# Side-chain requirements for a minibinder against an SCP2 domain

The binding site on this SCP2 domain-containing protein from Alphaproteobacteria poses a mixed chemical problem. Hydrophobic side chains lie among lysines and arginines, beside a strand and loop with accessible backbone groups. A binder must cover the nonpolar surface without depriving nearby polar groups of water or other partners. Here, structures and effects on binding alike are the judgments of a prediction model, not measurements.

Target sequence: MIDRFQDIQAWLEDQPHLLRLGRLFSETVLIEVEGEEIYLTFEKGRIVSVEAGPSRKTPWRFALRTDAEALEQFWQARPAPGFHDIFGLAKIGRGRIDGDILCLVKNLRFFKEVMALARHTEEGVA

Starting minibinder, 63 residues: QNYNEADQELLRRFRRAALYQPDEEKAEAQMAEALDEHGFDTTNMRDEYEVLTYFFKKQAANQ

In the starting model, binder Y3 and the helix 1 residues D7, L10, L11 and F14 gather around target L102. Binder helix 3 covers target F87, I97, I101, V105 and L108, and forms salt bridges with target K91 and K112. Each trial edits the running best, initially this design, and is compared with it. All edits are to the binder.

## The hydrophobic surface around target I101 and L102

Trial 1 makes D47L+F55R in helix 3. Binder D47 forms a salt bridge with target K112 and lies near the like-charged target D85, while binder F55 rests against target I97 and I101. Predicted affinity is far lower, and the binder cannot be placed reliably. Losing an ion pair and bringing a charge onto nonpolar surface could both be costly, but the trial does not separate them.

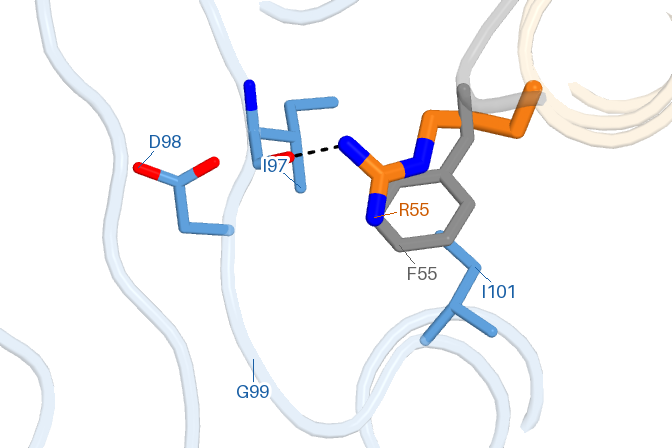
F55R beside target I97, D98, G99 and I101, with the old side chain in gray, the new one in orange and target residues in blue. Dashes in these pictures mark polar contacts in a single prediction; the text follows the consensus of the predictions, so the two can differ.

Trial 2, L11F+E50D, alters a helix 1 contact with target L102 and a helix 3 salt bridge to target K91. The variant ranks far lower, with no dependable binding geometry. The ring may crowd its neighbors, or the shorter acid may fall short of the lysine.

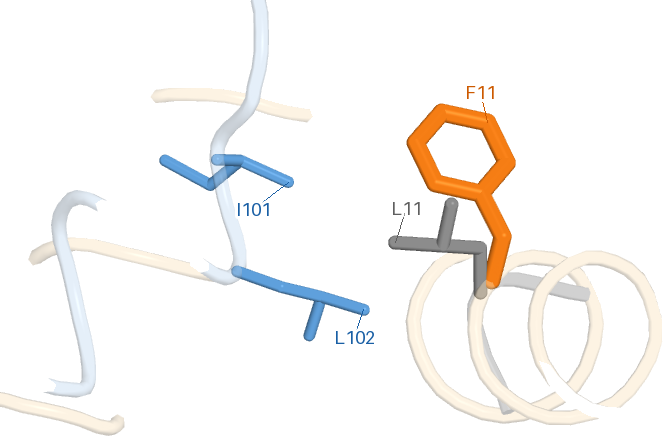
L11F near target I101 and L102, with the variant superimposed on the earlier design's pose.

In trial 3, L11S changes only that leucine beside target L102. The edit is computed to be strongly unfavorable, and the arrangement of the complex is again uncertain. Serine is small and polar, so together with trial 2 this suggests a need for a hydrophobic side chain, perhaps specifically of leucine's shape.

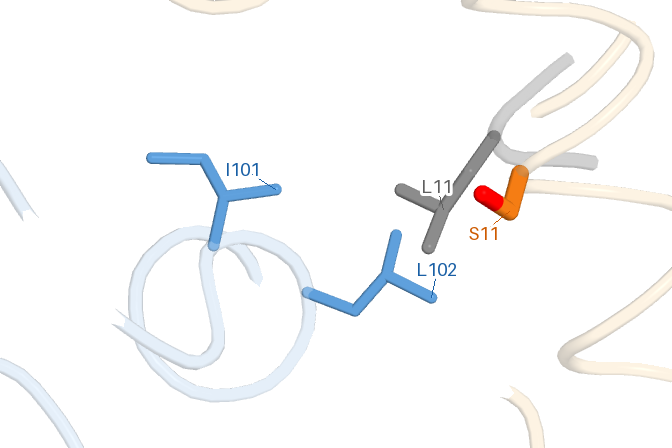
L11S with target I101 and L102.

Trial 4, F55T, replaces the ring that covers target I97 and I101. This is expected to hurt binding greatly, and no trustworthy pose emerges. A short, partly polar threonine probably cannot cover the isoleucines as a broad aromatic face does.

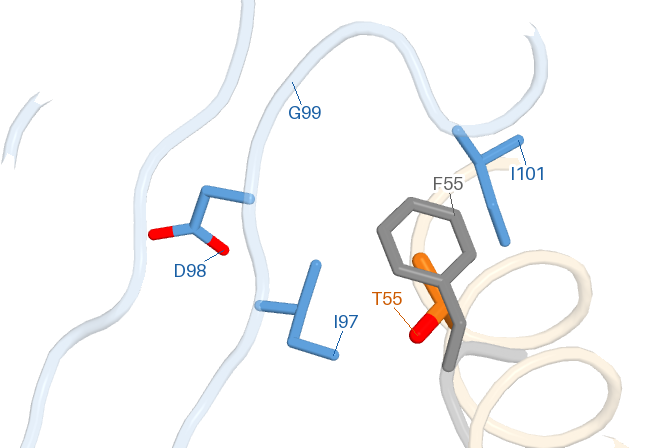
F55T alongside target I97, D98, G99 and I101.

Trial 5 combines D47H+F55V, changing both the acid paired with target K112 and the ring on target I97 and I101. The result is far inferior by the score, and its placement is unresolved. Histidine lacks the negative charge and valine offers less surface, so either could contribute. The starting design remains the running best.

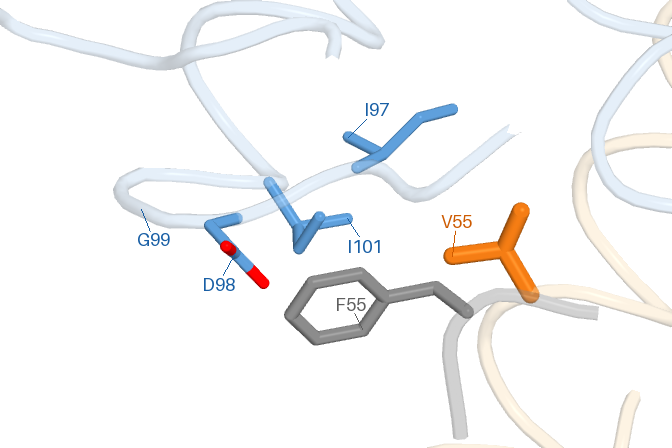
F55V shown with target I97, D98, G99 and I101.

## The helix 3 face and the N-terminal loop

Trial 6 applies V51M to the helix 3 valine that sits against target F87 and L108. Predicted affinity is lower. Methionine keeps target F87 but reaches I101 and L104 in place of L108, and the binder shifts. Binder D7 pairs with target K106, and binder F14 meets target V105. Binder E48 leaves that valine and takes over target K112 from binder D47. The longer side chain seems to disturb the fit in a way that the new contacts do not repay.

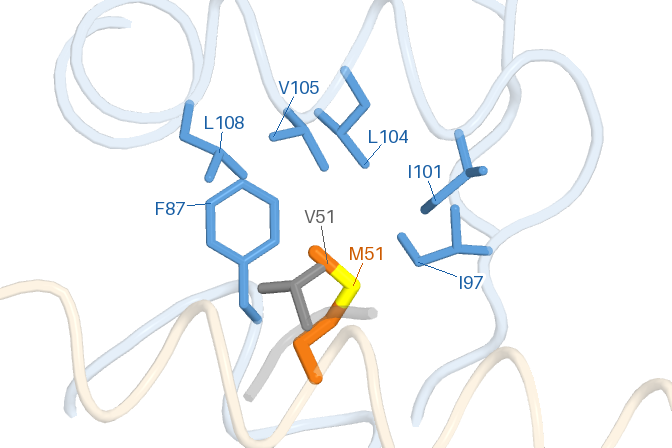
V51M among target F87, I101, L104 and L108.

Trial 7 makes Y3L in the N-terminal loop. The tyrosine hydrogen bonds to target D100 and the backbone of target G99 and I101, and also lies against D100 and L102. The variant ranks lower. Leucine only grazes target D100, although binder F56 gains contact with target I101. The likely cost is the loss of hydrogen bonds that a hydrocarbon side chain cannot supply.

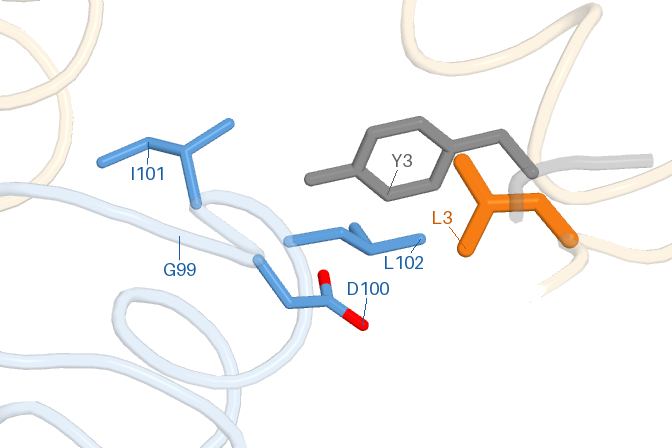
Y3L beside target G99, D100, I101 and L102.

Trial 8, V51Y+Y54D, edits the valine on target F87 and L108 and, one helical turn away, the tyrosine against target K91. The pair is computed to be highly unfavorable and yields no reliable complex. Tyrosine may be too bulky at position 51, and aspartate may remove useful packing at 54 despite the lysine's opposite charge.

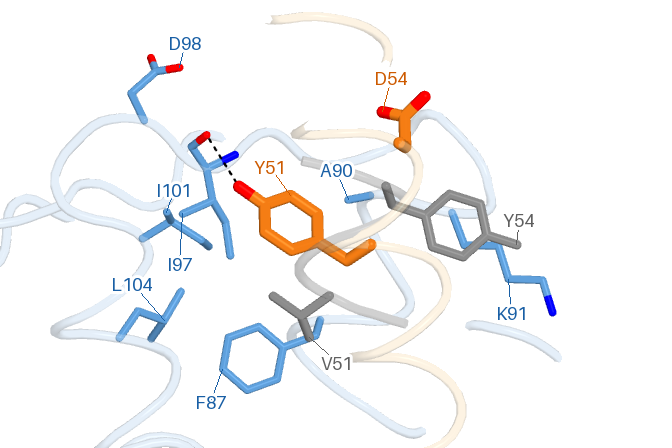
V51Y+Y54D with target F87, A90, K91, I97, I101 and L104.

In trial 9, D47I alone replaces the acid that pairs with target K112 near target D85. Predicted affinity is much lower, with the binder's position left in doubt. The salt bridge apparently outweighs any repulsion between the acids, a reading consistent with trials 1 and 5.

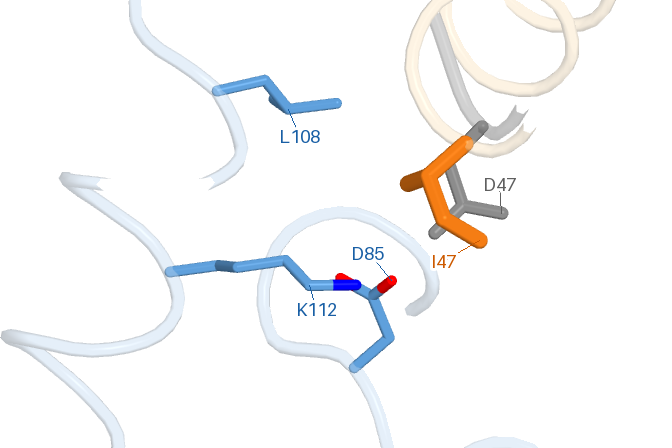
D47I near target D85, L108 and K112.

## The target strand and its neighboring helices

Trial 10 makes K58Q in helix 3, where the lysine only brushes target G93. Predicted affinity is much higher, and the variant becomes the running best. Glutamine lies against target R96 and hydrogen bonds to the backbone of target I97. Its neutral amide probably suits the strand's peptide groups, while also removing a positive charge from the arginine's vicinity.

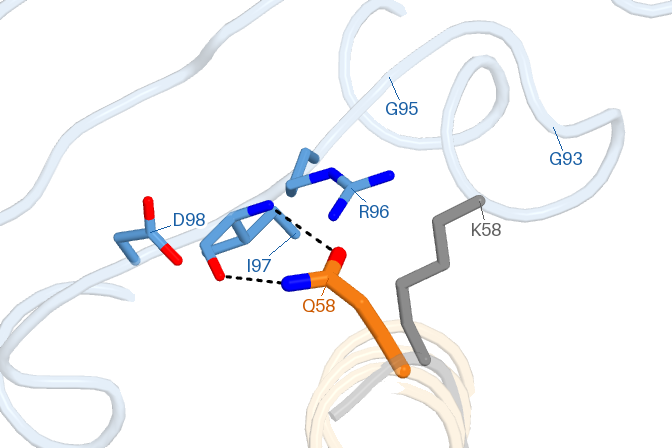
K58Q alongside target G93, G95, R96, I97 and D98.

Trial 11 introduces F55M with K58Q in place; the phenylalanine now touches target I97, D98 and I101. The variant ranks far lower. Methionine contacts target I97, I101 and L104 in a displaced pose. Binder L11 leaves target L102, and binder D47 moves away from target K112 and D85. As in trial 6, binder D7, F14 and E48 pick up target K106, V105 and K112, respectively. Hydrophobicity alone appears insufficient at position 55, where a rigid, flat ring may matter.

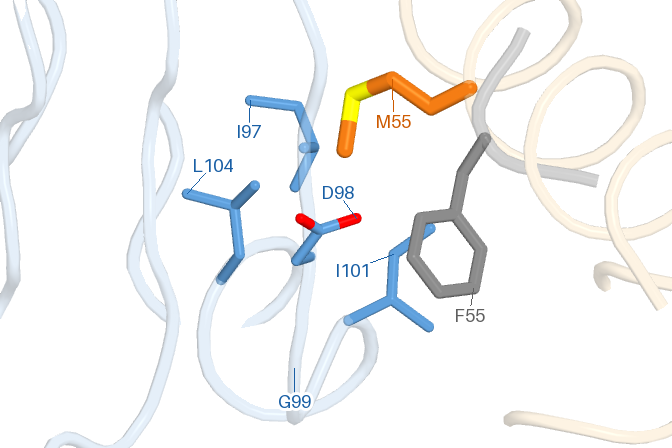
F55M among target I97, D98, I101 and L104.

Trial 12 combines E48I+Y54I. Binder E48 lies against target V105 and L108, and binder Y54 against target K91. The pair is superior by the score, and both edits are carried forward. Binder I48 contacts target V105, binder I54 covers target A90 as well as K91, and binder Q1 gains a hydrogen bond to target R61. Removing a charge from nonpolar surroundings and fitting closer at position 54 are both plausible benefits, though neither edit is tested alone.

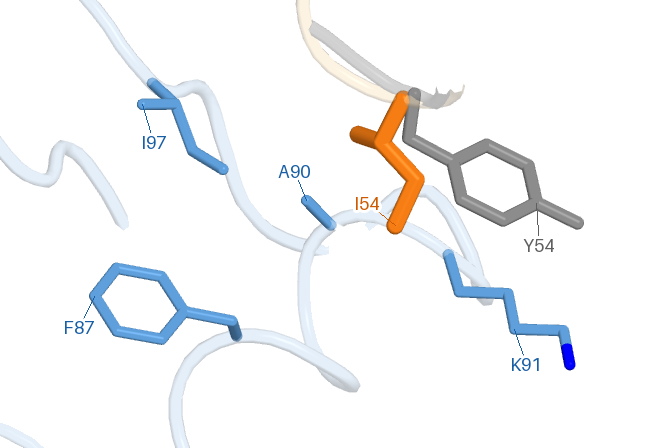
Y54I with target F87, A90, K91 and I97.

Trial 13, F55S, exchanges the ring over target I97, D98 and I101 for a small polar group. The edit is expected to hurt. Of those partners serine retains only I101, and binder Y3 loses its hydrogen bond to that residue's backbone. The ring may therefore support neighboring contacts as well as making its own.

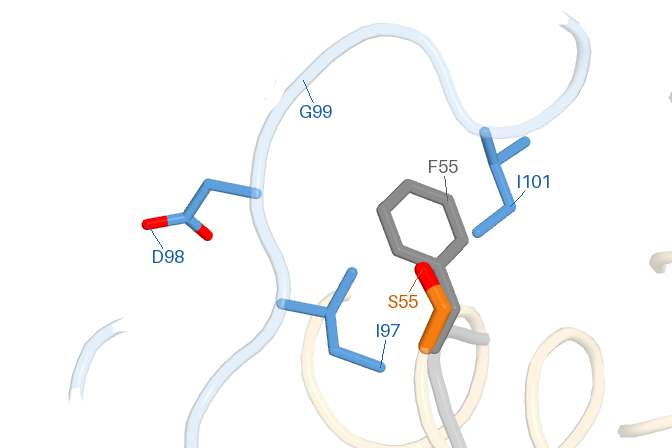
F55S beside target I97, D98, G99 and I101.

In trial 14, V51A+I54V shortens the side chain on target F87 and L108 and the one on target A90 and K91. Predicted affinity is lower. Binder V54 keeps both partners, but A51 makes only glancing contact with target I97, I101, L104 and L108. The hydrogen bond from binder Q1 to target R61 also disappears. An underfilled space at position 51 is a reasonable explanation, although the edit at 54 may share the cost.

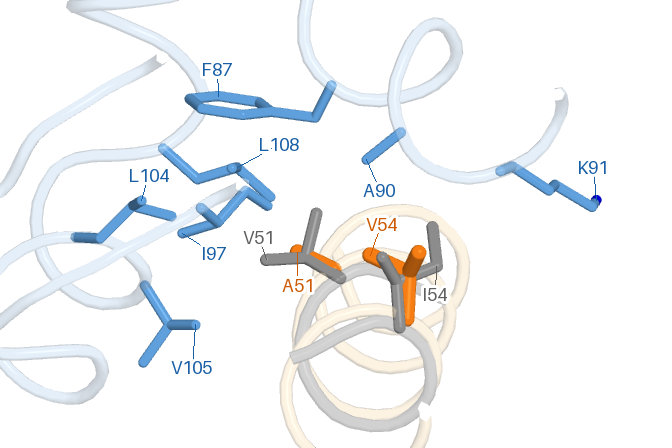
V51A+I54V among target F87, A90, K91, L104 and L108.

## The rim at target R96, L102 and K106

Trial 15 makes N62D near the end of helix 3, where the asparagine is just within reach of target R96. Predicted affinity is essentially unchanged, and the edit is not kept. Aspartate does form a salt bridge with the arginine, but competition from water may leave such a pair with little net value.

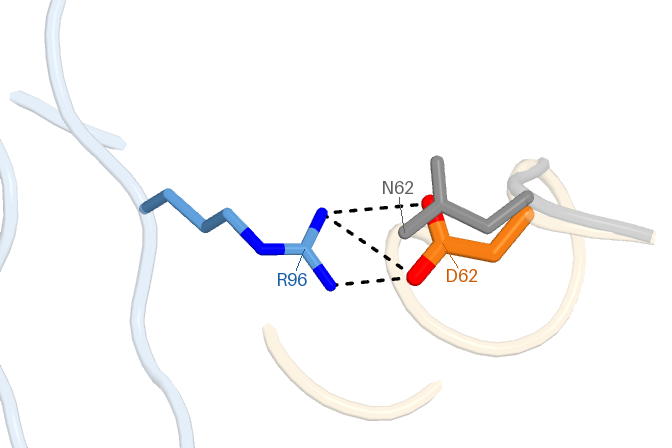
N62D with target R96.

Trial 16, F40N, replaces a loop phenylalanine that leans on target K106. The variant ranks about level with the running best, which stays in place. Asparagine scarcely reaches the lysine, suggesting that this contact contributes little in this design.

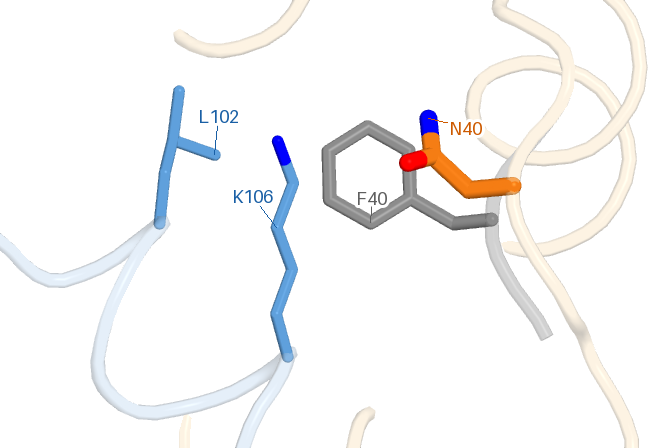
F40N near target L102 and K106.

Trial 17 applies F14M to the helix 1 ring resting on target L102. The edit is computed to be favorable and joins the running best. Methionine itself has only marginal contact with that leucine, but binder F40 now settles against it. A more flexible neighbor may make room for F40, although the contacts do not clearly explain the gain.

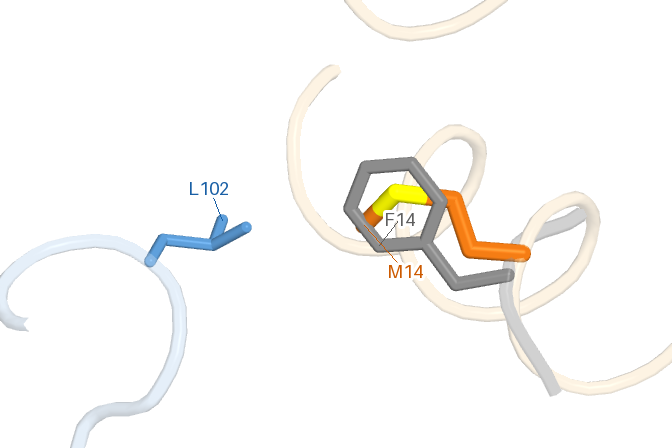
F14M beside target L102.

## The target segment from I97 to I101

Trial 18 combines Q1N+F55Y. In the running best, the terminal Q1 lies against target G99 and D100, and binder F55 against target I97, D98 and I101. The pair is about equal by the score and is not retained. Binder N1 has no persistent contact, while Y55 keeps target I97 and I101 and hydrogen bonds to the backbone of target G99. A second aromatic residue thus seems tolerated, though the two edits could be offsetting each other.

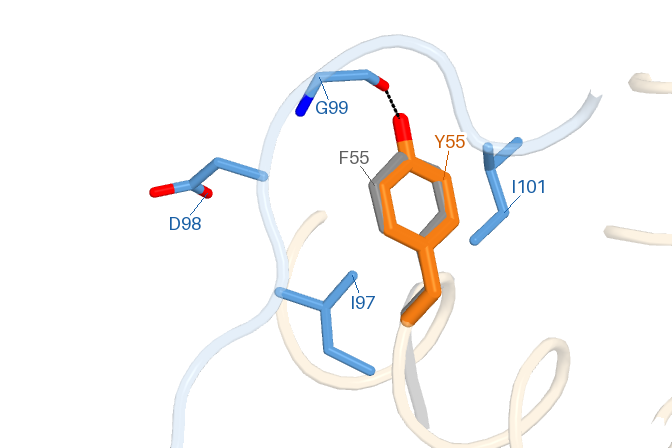
F55Y alongside target I97, D98, G99 and I101.

Trial 19, F55I, puts a branched aliphatic side chain in place of the ring on target I97, D98 and I101. The variant ranks lower. Isoleucine still meets target I97 and I101, and binder L11 and F56 also reach the latter. However, binder Y3 loses its hydrogen bond to target D100, and binder E50 its salt bridge to target K91. Aliphatic packing probably does not hold the interface in the same alignment as a ring does.

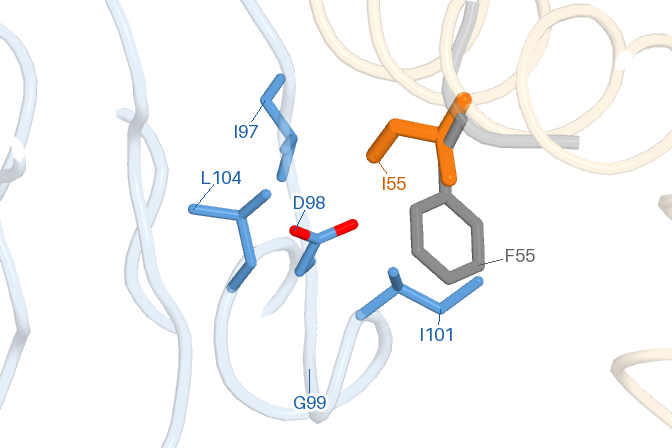
F55I among target I97, D98, I101 and L104.

## The interface as a whole

The best design overall is that of trial 17, carrying F14M+E48I+Y54I+K58Q. Its predicted affinity is far higher than that of the start, and its interface is modelled with confidence.

Final sequence: QNYNEADQELLRRMRRAALYQPDEEKAEAQMAEALDEHGFDTTNMRDIYEVLTIFFKQQAANQ

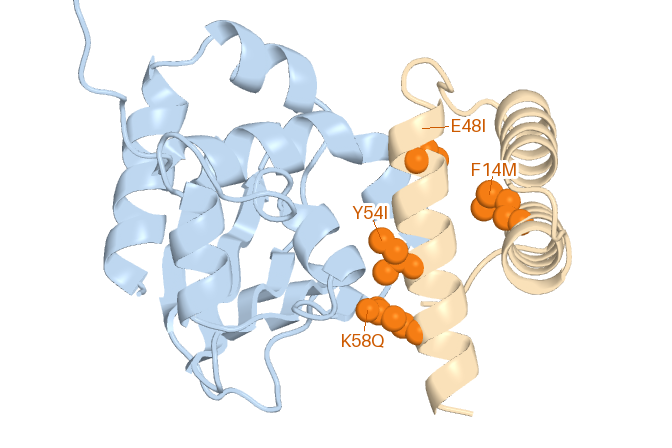
The whole final complex, with the target in pale blue, the binder in pale orange and side chains that differ from the start as orange spheres.

The predictions favor a closely fitted hydrophobic face on binder helix 3. Position 55 calls for an aromatic ring over target I97 and I101, and position 51 for a valine-sized group against target F87 and L108. Isoleucines at 48 and 54 are favored as a pair, and the unedited L52 covers target I101 and V105. Around target L102, the preferred binder residues are leucine at 11 and methionine at 14.

The favored polar groups have specific partners. Binder Y3 hydrogen bonds to target D100 and the I101 backbone, and binder Q58 to the backbone of target G95 and I97. Binder D47 pairs with target K112, and binder E50 with target K91, although E50 is never edited alone. An added salt bridge to target R96 brings no clear predicted benefit.

The predictions argue against nonaromatic residues at binder position 55, a small polar residue at 11, lysine at 58, and removal of the tyrosine at 3 or the acid at 47. They also disfavor enlarging position 51, and probably shrinking it. At this site, they favor side chains whose shape covers the hydrophobic patch while leaving the surrounding hydrogen bonds and salt bridges in place.